The starting design is a 68-residue minibinder modelled against glutamyl-tRNA(Gln) amidotransferase subunit E from Acidaminococcaceae.

Target sequence: MSIKDLLTADMKQAMRDRESGKLALGVIRMARSNIRNIEIDDKKDLSDDEVMAVLMKEVKMRQDSIEEFKKAGRVELVEQNEKEIAVLQKYLPQQLSDEELKALVQEAVTECGATSQKDMGKVMPLVIGKTKGRADGKRINMLVREILK

Starting design: SEYERLAELAKYAKKNIKNIDSPTAEKLLNKVEYYLRNAEDADPETKKRFVKKAEALFKKLEKEIAAQ

Backbone model:
């Protein structure tokens, strides 16, 4: 069963849940609309990996909003967006915490003997392999650069 | 208010999008609606920023609709 099939089934369930499904329904509808837009534009069916990339972008948009609301002390808006992220994360692998990712980066640096940012080409493939899709490449790159100064 | 103006324009644009087949327009409208929904009850400074983001996206939406 593809992620697209799961999204469709969960949308139908959220509709049956009436008021308690309202938040999930809104999130799933937006995700399905964005997936459909890309499929029409590119004239292709998106794979599960490509669908996950779309969902990750929707997670990031909400994470950015949460940072704004945290600065403003708007707890209710933070909580609502956190609930929306939780709906999307059902379809995504569990992401590594910063502490977990930093540990994997340090392990990779030690394994290849990296000492400076000139060694990025040695380190990046090892870290990407160790994370197994549980951290995006931009995040990995930033931490590797920070550790290798 | 600028929020209320954009919210009404977005409702009108949503009706117009049903008459065109543009995936780009639908994507832009979804983003406009997200920022407006989160702006509705936001603090004044965040509301201002989200309304500004929604306005920039809405201008792109208008261009896309006009190109149809």
């Amino acid at each position: 069963m593809s992620i697209k099939d799961l999204l469709t089934a969960d949308m139908k369930q959220a509709m049956r849940d009436r008021e308690s499904g309202k938040l999930a329904l809104g999130v799933i509808r937006m995700a399905r609309s964005n997936i459909r837009n890309i499929e029409i534009d590119d004239k292709k069916d998106l794979s599960d990996d490509e669908v996950m990339a779309v969902l990750m972008k929707e997670v990031k948009m909400r994470q950015d909003s949460i940072e704004e609301f945290k600065k403003a002390g708007r707890v209710e808006l933070v909580e609502q967006n956190e609930k929306e992220i939780a709906v999307l994360q059902k379809y995504l692998p569990q992401q590594l915490s910063d502490e977990e990712l930093k540990a994997l980066v340090q392990e990779a640096v030690t394994e290849c003997g990296a000492t400076s940012q000139k060694d990025m080409g040695k380190v990046m493939p090892l870290v990407i392999g160790k994370t197994k899709g549980r951290a995006d490449g931009k995040r990995i790159n930033m931490l590797v650069r920070e550790i290798l100064k | 208010s600028e929020y209320e103006r954009l919210a009404e324009l977005a409702k009108y644009a949503k009706k117009n999008i049903k008459n065109i087949d543009s995936p780009t327009a639908e994507k832009l409208l979804n983003k406009v609606e997200y920022y407006l929904r989160n702006a509705e009850d936001a603090d004044p400074e965040t509301k201002k920023r989200f309304v500004k983001k929604a306005e920039a996206l809405f201008k792109k939406l208008e261009k896309e609709i006009a190109a149809q």

The binder's second helix lies across a largely helical target surface, running from Asn37 and Ile40, past Met30 and Met61, to Asn81 and Glu84. Its third helix meets target Ser65, Glu68 and Phe69. All structures and the effects of all substitutions are computational predictions, not measurements.

## Round 1

Binder Lys27 changes to Asp, Asn30 to Gln and Tyr34 to Lys. The original lysine touches target Asn37, the asparagine Met30 and Ser33, and the tyrosine Met61, Arg62, Ser65 and Asn81. Judged against the starting design, the variant's predicted hold is looser. No reliable pose emerges, possibly because the tyrosine's packing and hydrogen bonds are missed.

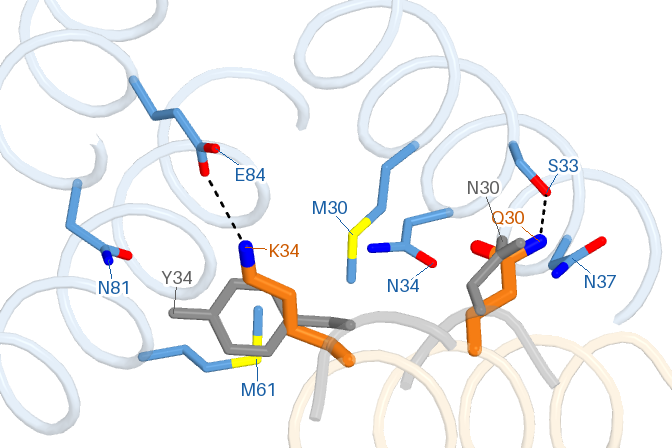
Tyr34 to Lys and Asn30 to Gln near target Met30, Met61 and Asn81, with old side chains gray, new ones orange and target residues blue. Only one of the repeated predictions is pictured each time, with dashes for its possible hydrogen bonds; the text follows the consensus of the predictions, so the two can differ.

## Round 2

Asn38 to Phe and Phe50 to His replace two residues flanking target Phe69; the asparagine also hydrogen-bonds to target Asn81. The binder is now predicted to bind less readily. Its placement is uncertain, but either substitution could disturb the fit around Phe69.

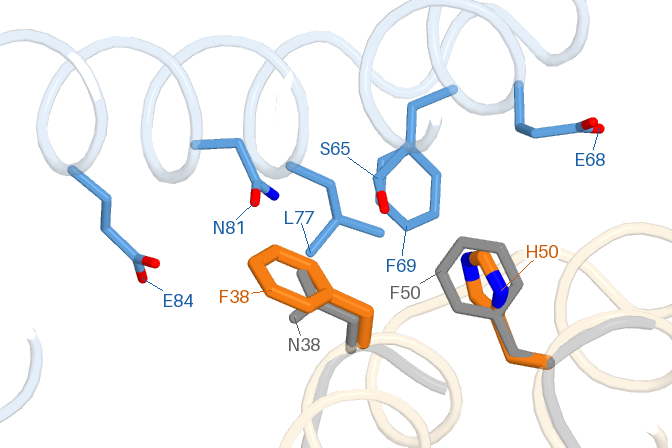
Asn38 to Phe and Phe50 to His, overlaid on the earlier pose, near target Phe69 and Asn81.

## Round 3

Tyr35 to Ile, Ala42 to Glu and Phe50 to Leu alter residues that respectively touch target Met61, graze Phe69, Arg74 and Leu77, and cover Ser65 and Phe69. With these substitutions, affinity is expected to decrease. The new contacts are unresolved; smaller aliphatic groups may cover less surface than the rings.

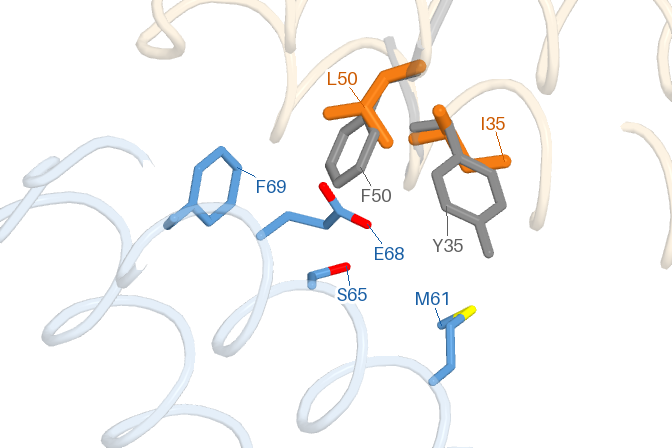
Phe50 to Leu and Tyr35 to Ile, overlaid on the earlier pose, near target Met61 and Phe69.

## Round 4

Asp41 to Ser changes a residue with a backbone hydrogen bond to target Arg74, and Asp43 to Phe a loop residue resting on target Ala72. Together they yield a looser predicted binder. It has no dependable pose, and removing two acids near an arginine is only a tentative explanation.

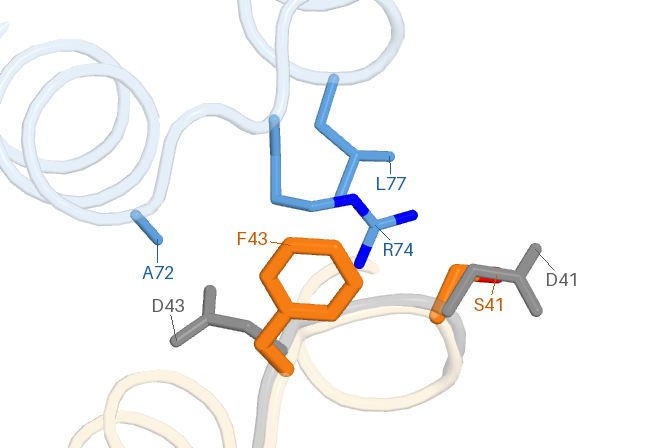
Asp43 to Phe and Asp41 to Ser beside target Ala72, Arg74 and Leu77.

## Round 5

Lys27 to Phe replaces a side chain lying against target Asn37, and Glu62 to Gln one without steady target contact. Against the running best, the pair likely wins on predicted binding by a wide margin, and both are carried forward.

Phe27 spreads over target Met30, Ser33 and Asn34. Binder Thr24 now meets target Asn37, while binder Glu26 loses its hydrogen bond to Ser33. The ring's broad nonpolar face probably explains the gain, although neither substitution is tested alone.

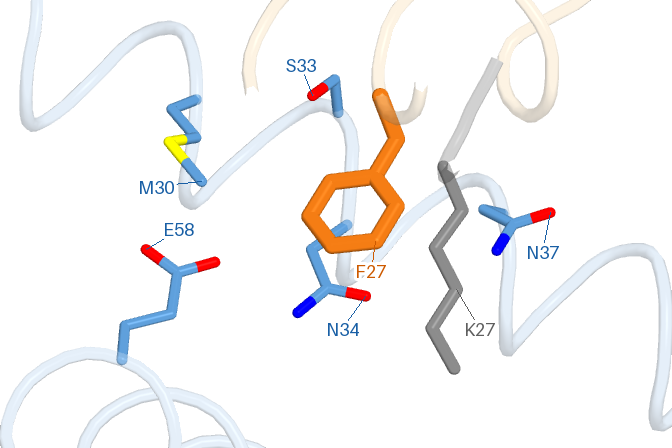
Lys27 to Phe among target Met30, Ser33, Asn34 and Asn37.

## Round 6

Phe27 to His and Asn30 to Ile alter contacts around target Met30 and Ser33, and Thr46 to Asn a contact with target Phe69. The variant's modelled hold is far looser than the running best's.

His27 hydrogen-bonds to target Ser33 and the Asn34 backbone but leaves Met30. Ile30 keeps Met30 without bonding to Ser33, and Asn46 keeps Phe69. Binder Asn38 switches its hydrogen bond from target Asn81 to Ser65. The new polar contacts seem a poor exchange for those lost.

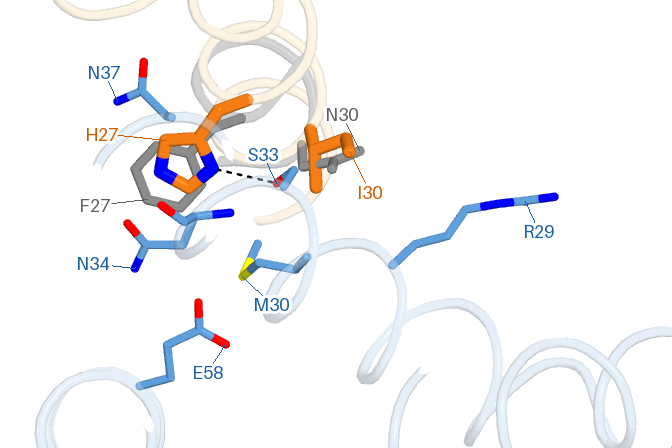
Phe27 to His and Asn30 to Ile near target Met30, Ser33 and Asn34.

## Round 7

Asn38 to His, Ala42 to Ser and Phe50 to Leu all change neighbours of target Phe69. The binder is now expected to bind much less readily. Its position is unsettled; histidine may not reproduce the asparagine's hydrogen bond to target Asn81, nor leucine the ring's packing.

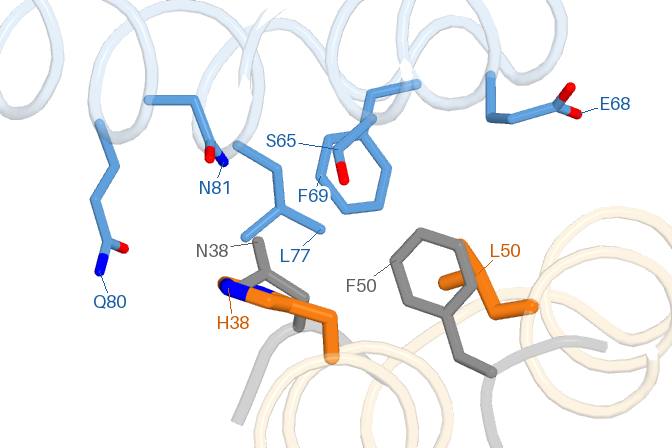
Asn38 to His and Phe50 to Leu near target Ser65, Phe69 and Asn81.

## Round 8

Pro23 to Gln, Arg37 to Asp and Asp43 to His replace, respectively, residues touching target Arg36 and Ile40, salt-bridging Glu84, and touching Ala72. Affinity is predicted to decrease sharply. No pose is trustworthy, though an aspartate facing Glu84 could turn attraction into repulsion.

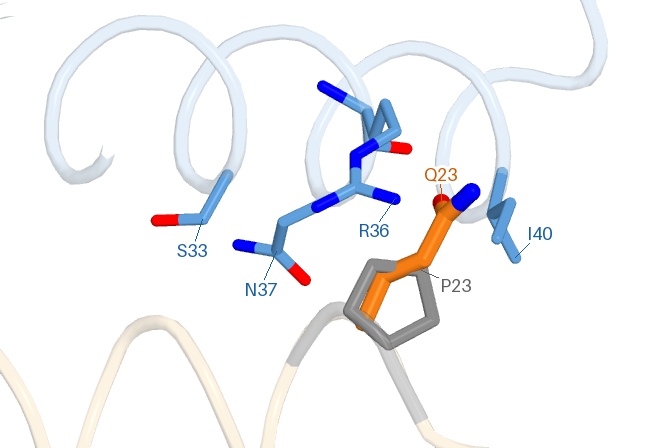
Pro23 to Gln, overlaid on the earlier pose, near target Arg36 and Ile40.

## Round 9

Asn30 to Asp, Tyr34 to His and Ala42 to Asn alter residues on target Met30, on Met61 and at the fringe of Phe69. They yield a far looser predicted binder, with no clear placement. Histidine may be too short to make the tyrosine's hydrogen bonds, and a charge may sit poorly beside methionine.

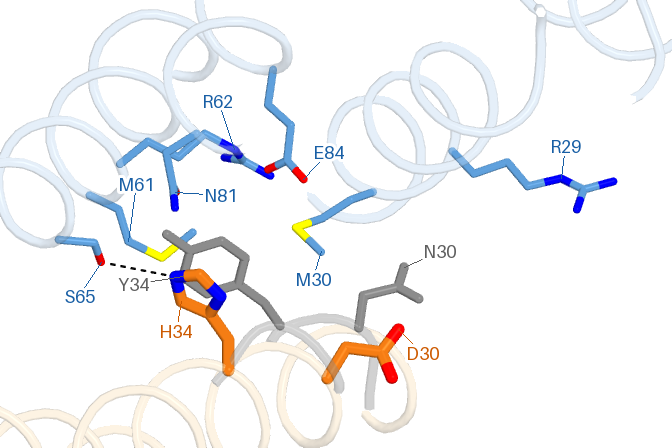
Tyr34 to His and Asn30 to Asp near target Met30, Ser65 and Asn81.

## Round 10

Glu26 to Ala trims a side chain resting on target Ser33, and Arg37 to Lys changes the partner of target Glu84. Against the running best, the pair likely loses heavily on computed binding. Contacts cannot be assigned. Lysine preserves the charge, so arginine's reach, the glutamate, or both may matter.

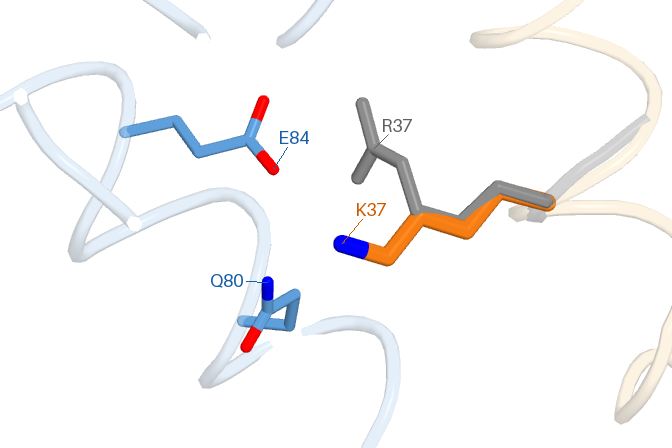
Arg37 to Lys, overlaid on the earlier pose, near target Gln80 and Glu84.

## Round 11

Lys31 to Phe changes a neighbour of target Met30, and Tyr34 to Phe a residue hydrogen-bonded to target Ser65 and Asn81. The variant's predicted hold is far looser, and its pose indeterminate. The missing hydroxyl is a plausible cause, as is crowding by Phe31.

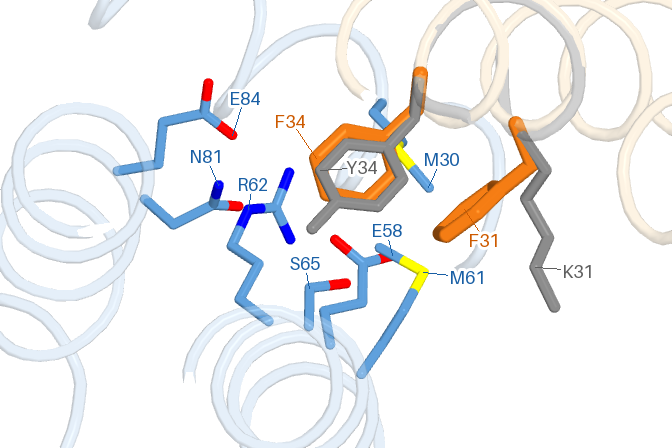
Tyr34 to Phe and Lys31 to Phe, overlaid on the earlier pose, near target Met30, Ser65 and Asn81.

## Round 12

Asn30 to Leu and Lys31 to Leu replace two residues touching target Met30, the first also hydrogen-bonded to target Ser33. The binder is now predicted to bind more readily, and both substitutions are kept.

Leu30 contacts target Arg29 and Met30, Leu31 bridges target Met30 and Met61, and binder Glu26 regains its hydrogen bond to Ser33. Leucines probably suit the two nonpolar methionines better than polar groups, which must shed water to approach them.

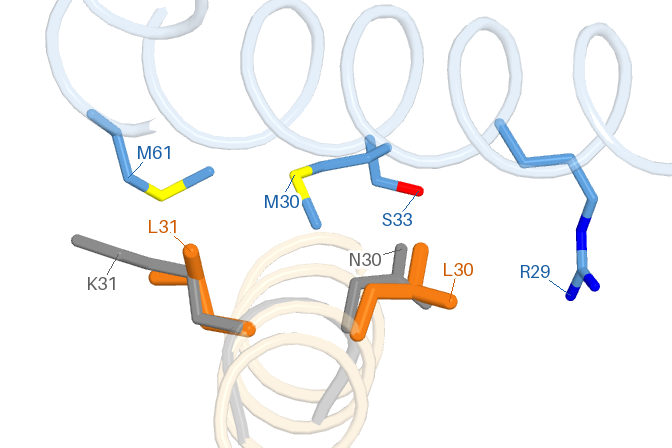
Asn30 to Leu and Lys31 to Leu near target Arg29, Met30 and Met61.

## Round 13

Pro23 to Asp, Tyr34 to Phe and Phe50 to Arg change residues lying on target Ile40, Met61 and Phe69, respectively. Affinity is expected to fall steeply. No credible pose results; two nonpolar contacts turn charged as the hydroxyl disappears, and any of these could contribute.

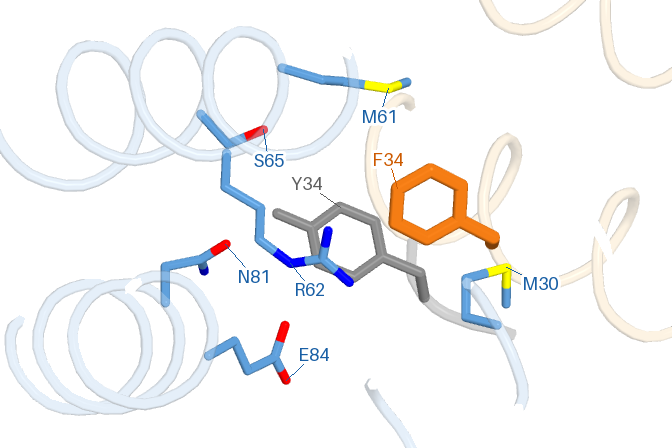
Tyr34 to Phe near target Met61, Ser65 and Asn81.

## Round 14

Pro23 to Val alters the contact with target Arg36 and Ile40, and Glu26 to Leu a residue bonded to target Arg29 and Ser33. They yield a much looser modelled binder whose docking is uncertain. Leucine cannot supply the glutamate's salt bridge or hydrogen bond, and proline may help shape the start of the helix.

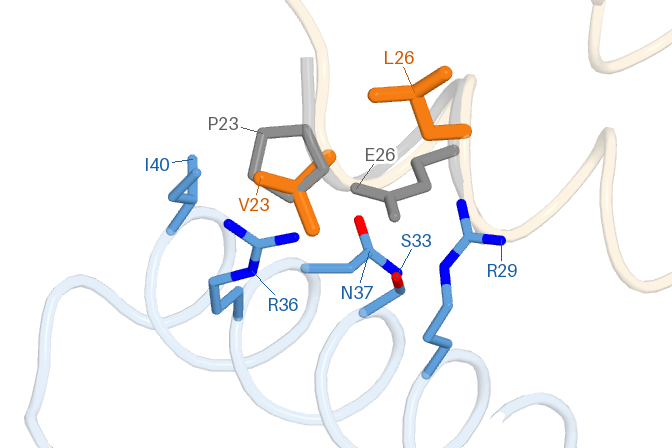
Pro23 to Val and Glu26 to Leu, overlaid on the earlier pose, near target Arg29, Ser33 and Ile40.

## Round 15

Phe27 to Met replaces the ring over target Met30, Ser33 and Asn34, and Arg49 to Tyr the salt-bridge partner of target Glu68. The pair likely loses to the running best on predicted binding, by a large margin. The geometry is unresolved, but losing either a rigid ring or a charge pair could be costly.

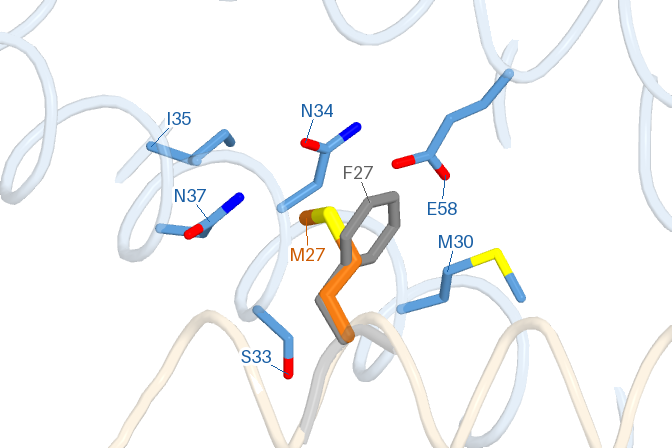
Phe27 to Met, overlaid on the earlier pose, near target Met30, Ser33 and Asn34.

## Round 16

Thr24 to His, Phe27 to Gln and Ala42 to Val change residues that respectively hydrogen-bond to target Asn37, cover Met30 and skim Phe69. The variant's computed hold is far looser.

His24 hydrogen-bonds to the target's Asn37 and Asp41, and Val42 rests on Phe69. Gln27 bonds to target Ser33 and the Asn34 backbone but leaves Met30, while binder Glu26 and Asp43 lose target Ser33 and Ala72. As with His27, extra hydrogen bonds apparently fail to replace the phenyl ring's packing.

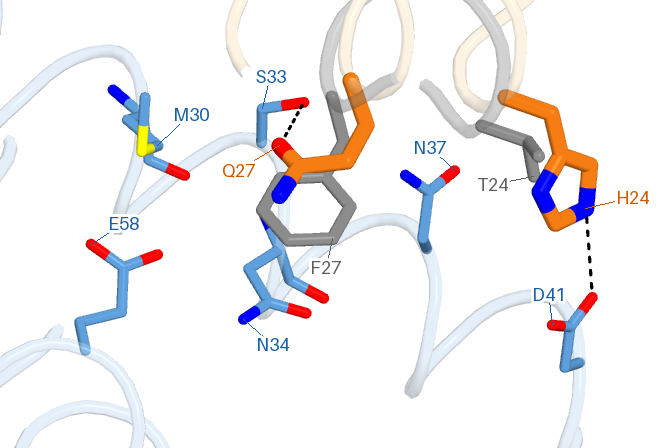
Phe27 to Gln and Thr24 to His near target Met30, Ser33, Asn34 and Asn37.

## Round 17

Asn38 to Lys and Asp41 to Met replace the hydrogen-bond partners of target Asn81 and Arg74. The binder is now predicted to bind far less readily and cannot be placed reliably. A long cation may fit poorly where the compact asparagine sits.

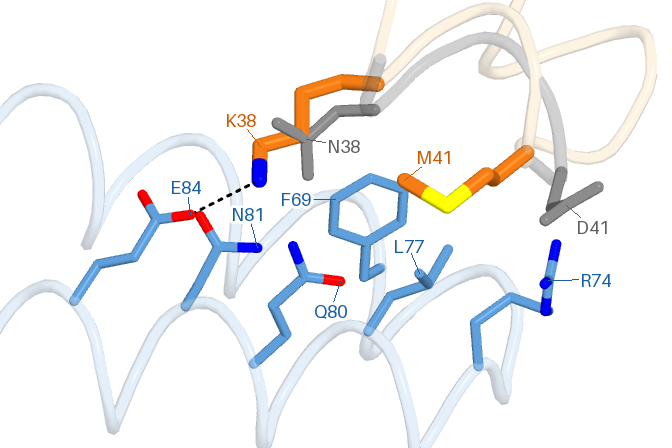
Asn38 to Lys and Asp41 to Met near target Phe69, Arg74 and Asn81.

## Round 18

Phe27 to Asn and Tyr34 to Phe change the rings on target Met30 and Met61. Predicted affinity decreases greatly, and the binding mode is unclear. Lost packing and lost hydrogen bonds may both contribute; every Phe34 variant fares poorly, though none isolates that substitution.

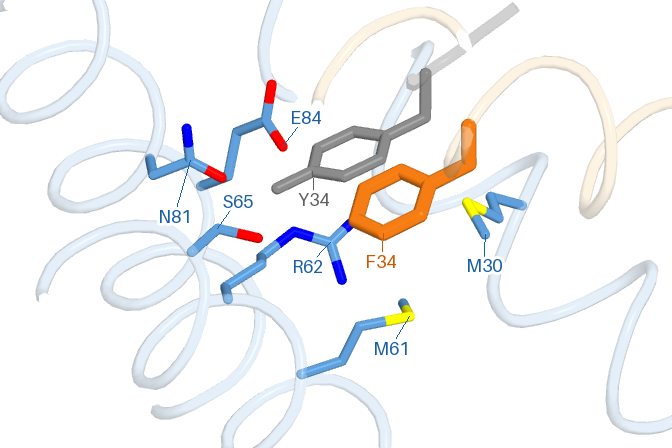
Tyr34 to Phe among target Met61, Arg62, Ser65 and Asn81.

## Round 19

Thr24 to Lys and Asp41 to Glu change the partners of target Asn37 and Arg74, and Lys53 to Arg a residue with no persistent target contact. They yield a tighter predicted binder, and all three are retained.

Glu41 keeps the backbone hydrogen bond to Arg74 and reaches target Leu77, while Arg53 forms a salt bridge with target Glu68. Lys24 touches Asn37 without the threonine's hydrogen bond, and binder Glu26 loses its bond to target Ser33. The reach of the longer side chains plausibly outweighs these losses.

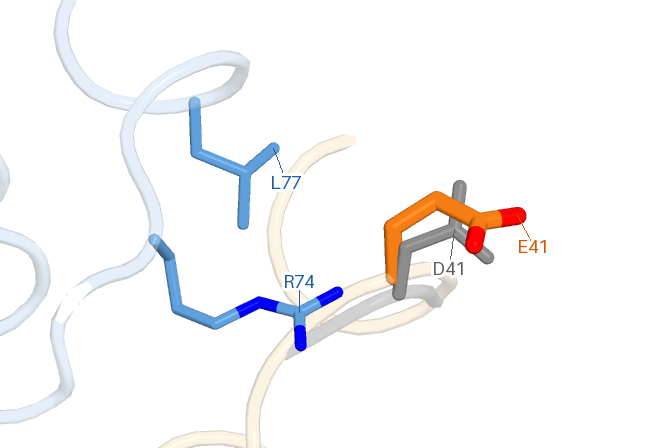
Asp41 to Glu beside target Arg74 and Leu77.

## The resulting design

The best design overall combines the substitutions of rounds 5, 12 and 19. It has a confidently modelled interface and is predicted to bind far better than the start.

Final sequence: SEYERLAELAKYAKKNIKNIDSPKAEFLLLLVEYYLRNAEEADPETKKRFVKRAEALFKKLQKEIAAQ

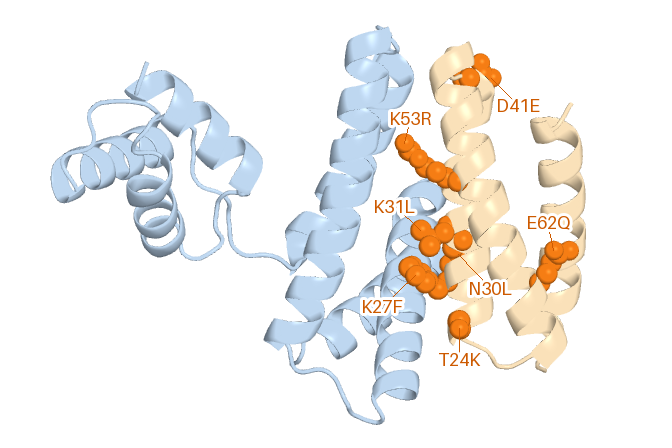
The final complex, with the target pale blue, the binder pale orange and side chains that differ from the start as orange spheres.

Because substitutions always come in groups, preferences at single positions are inferences. The predictions favor nonpolar cover for target Met30 and Met61, supplied by binder Phe27, Leu30, Leu31 and Tyr35, and a ring at binder position 50 against target Phe69. Between these patches they favor Tyr34, which combines packing with hydrogen bonds to target Ser65 and Asn81, and a compact Asn38 that also bonds to Asn81.

Around this core they favor complementary charges: binder Glu26 for target Arg29, binder Arg37 for target Glu84, and binder Arg49 and Arg53 for target Glu68. Binder Pro23 and Glu41 supply packing at either end of the second helix.

The predictions argue against polar replacements for binder Phe27, even those that add hydrogen bonds, and against removing the Tyr34 hydroxyl, enlarging Asn38, replacing Phe50 or Pro23, or breaking the salt bridges.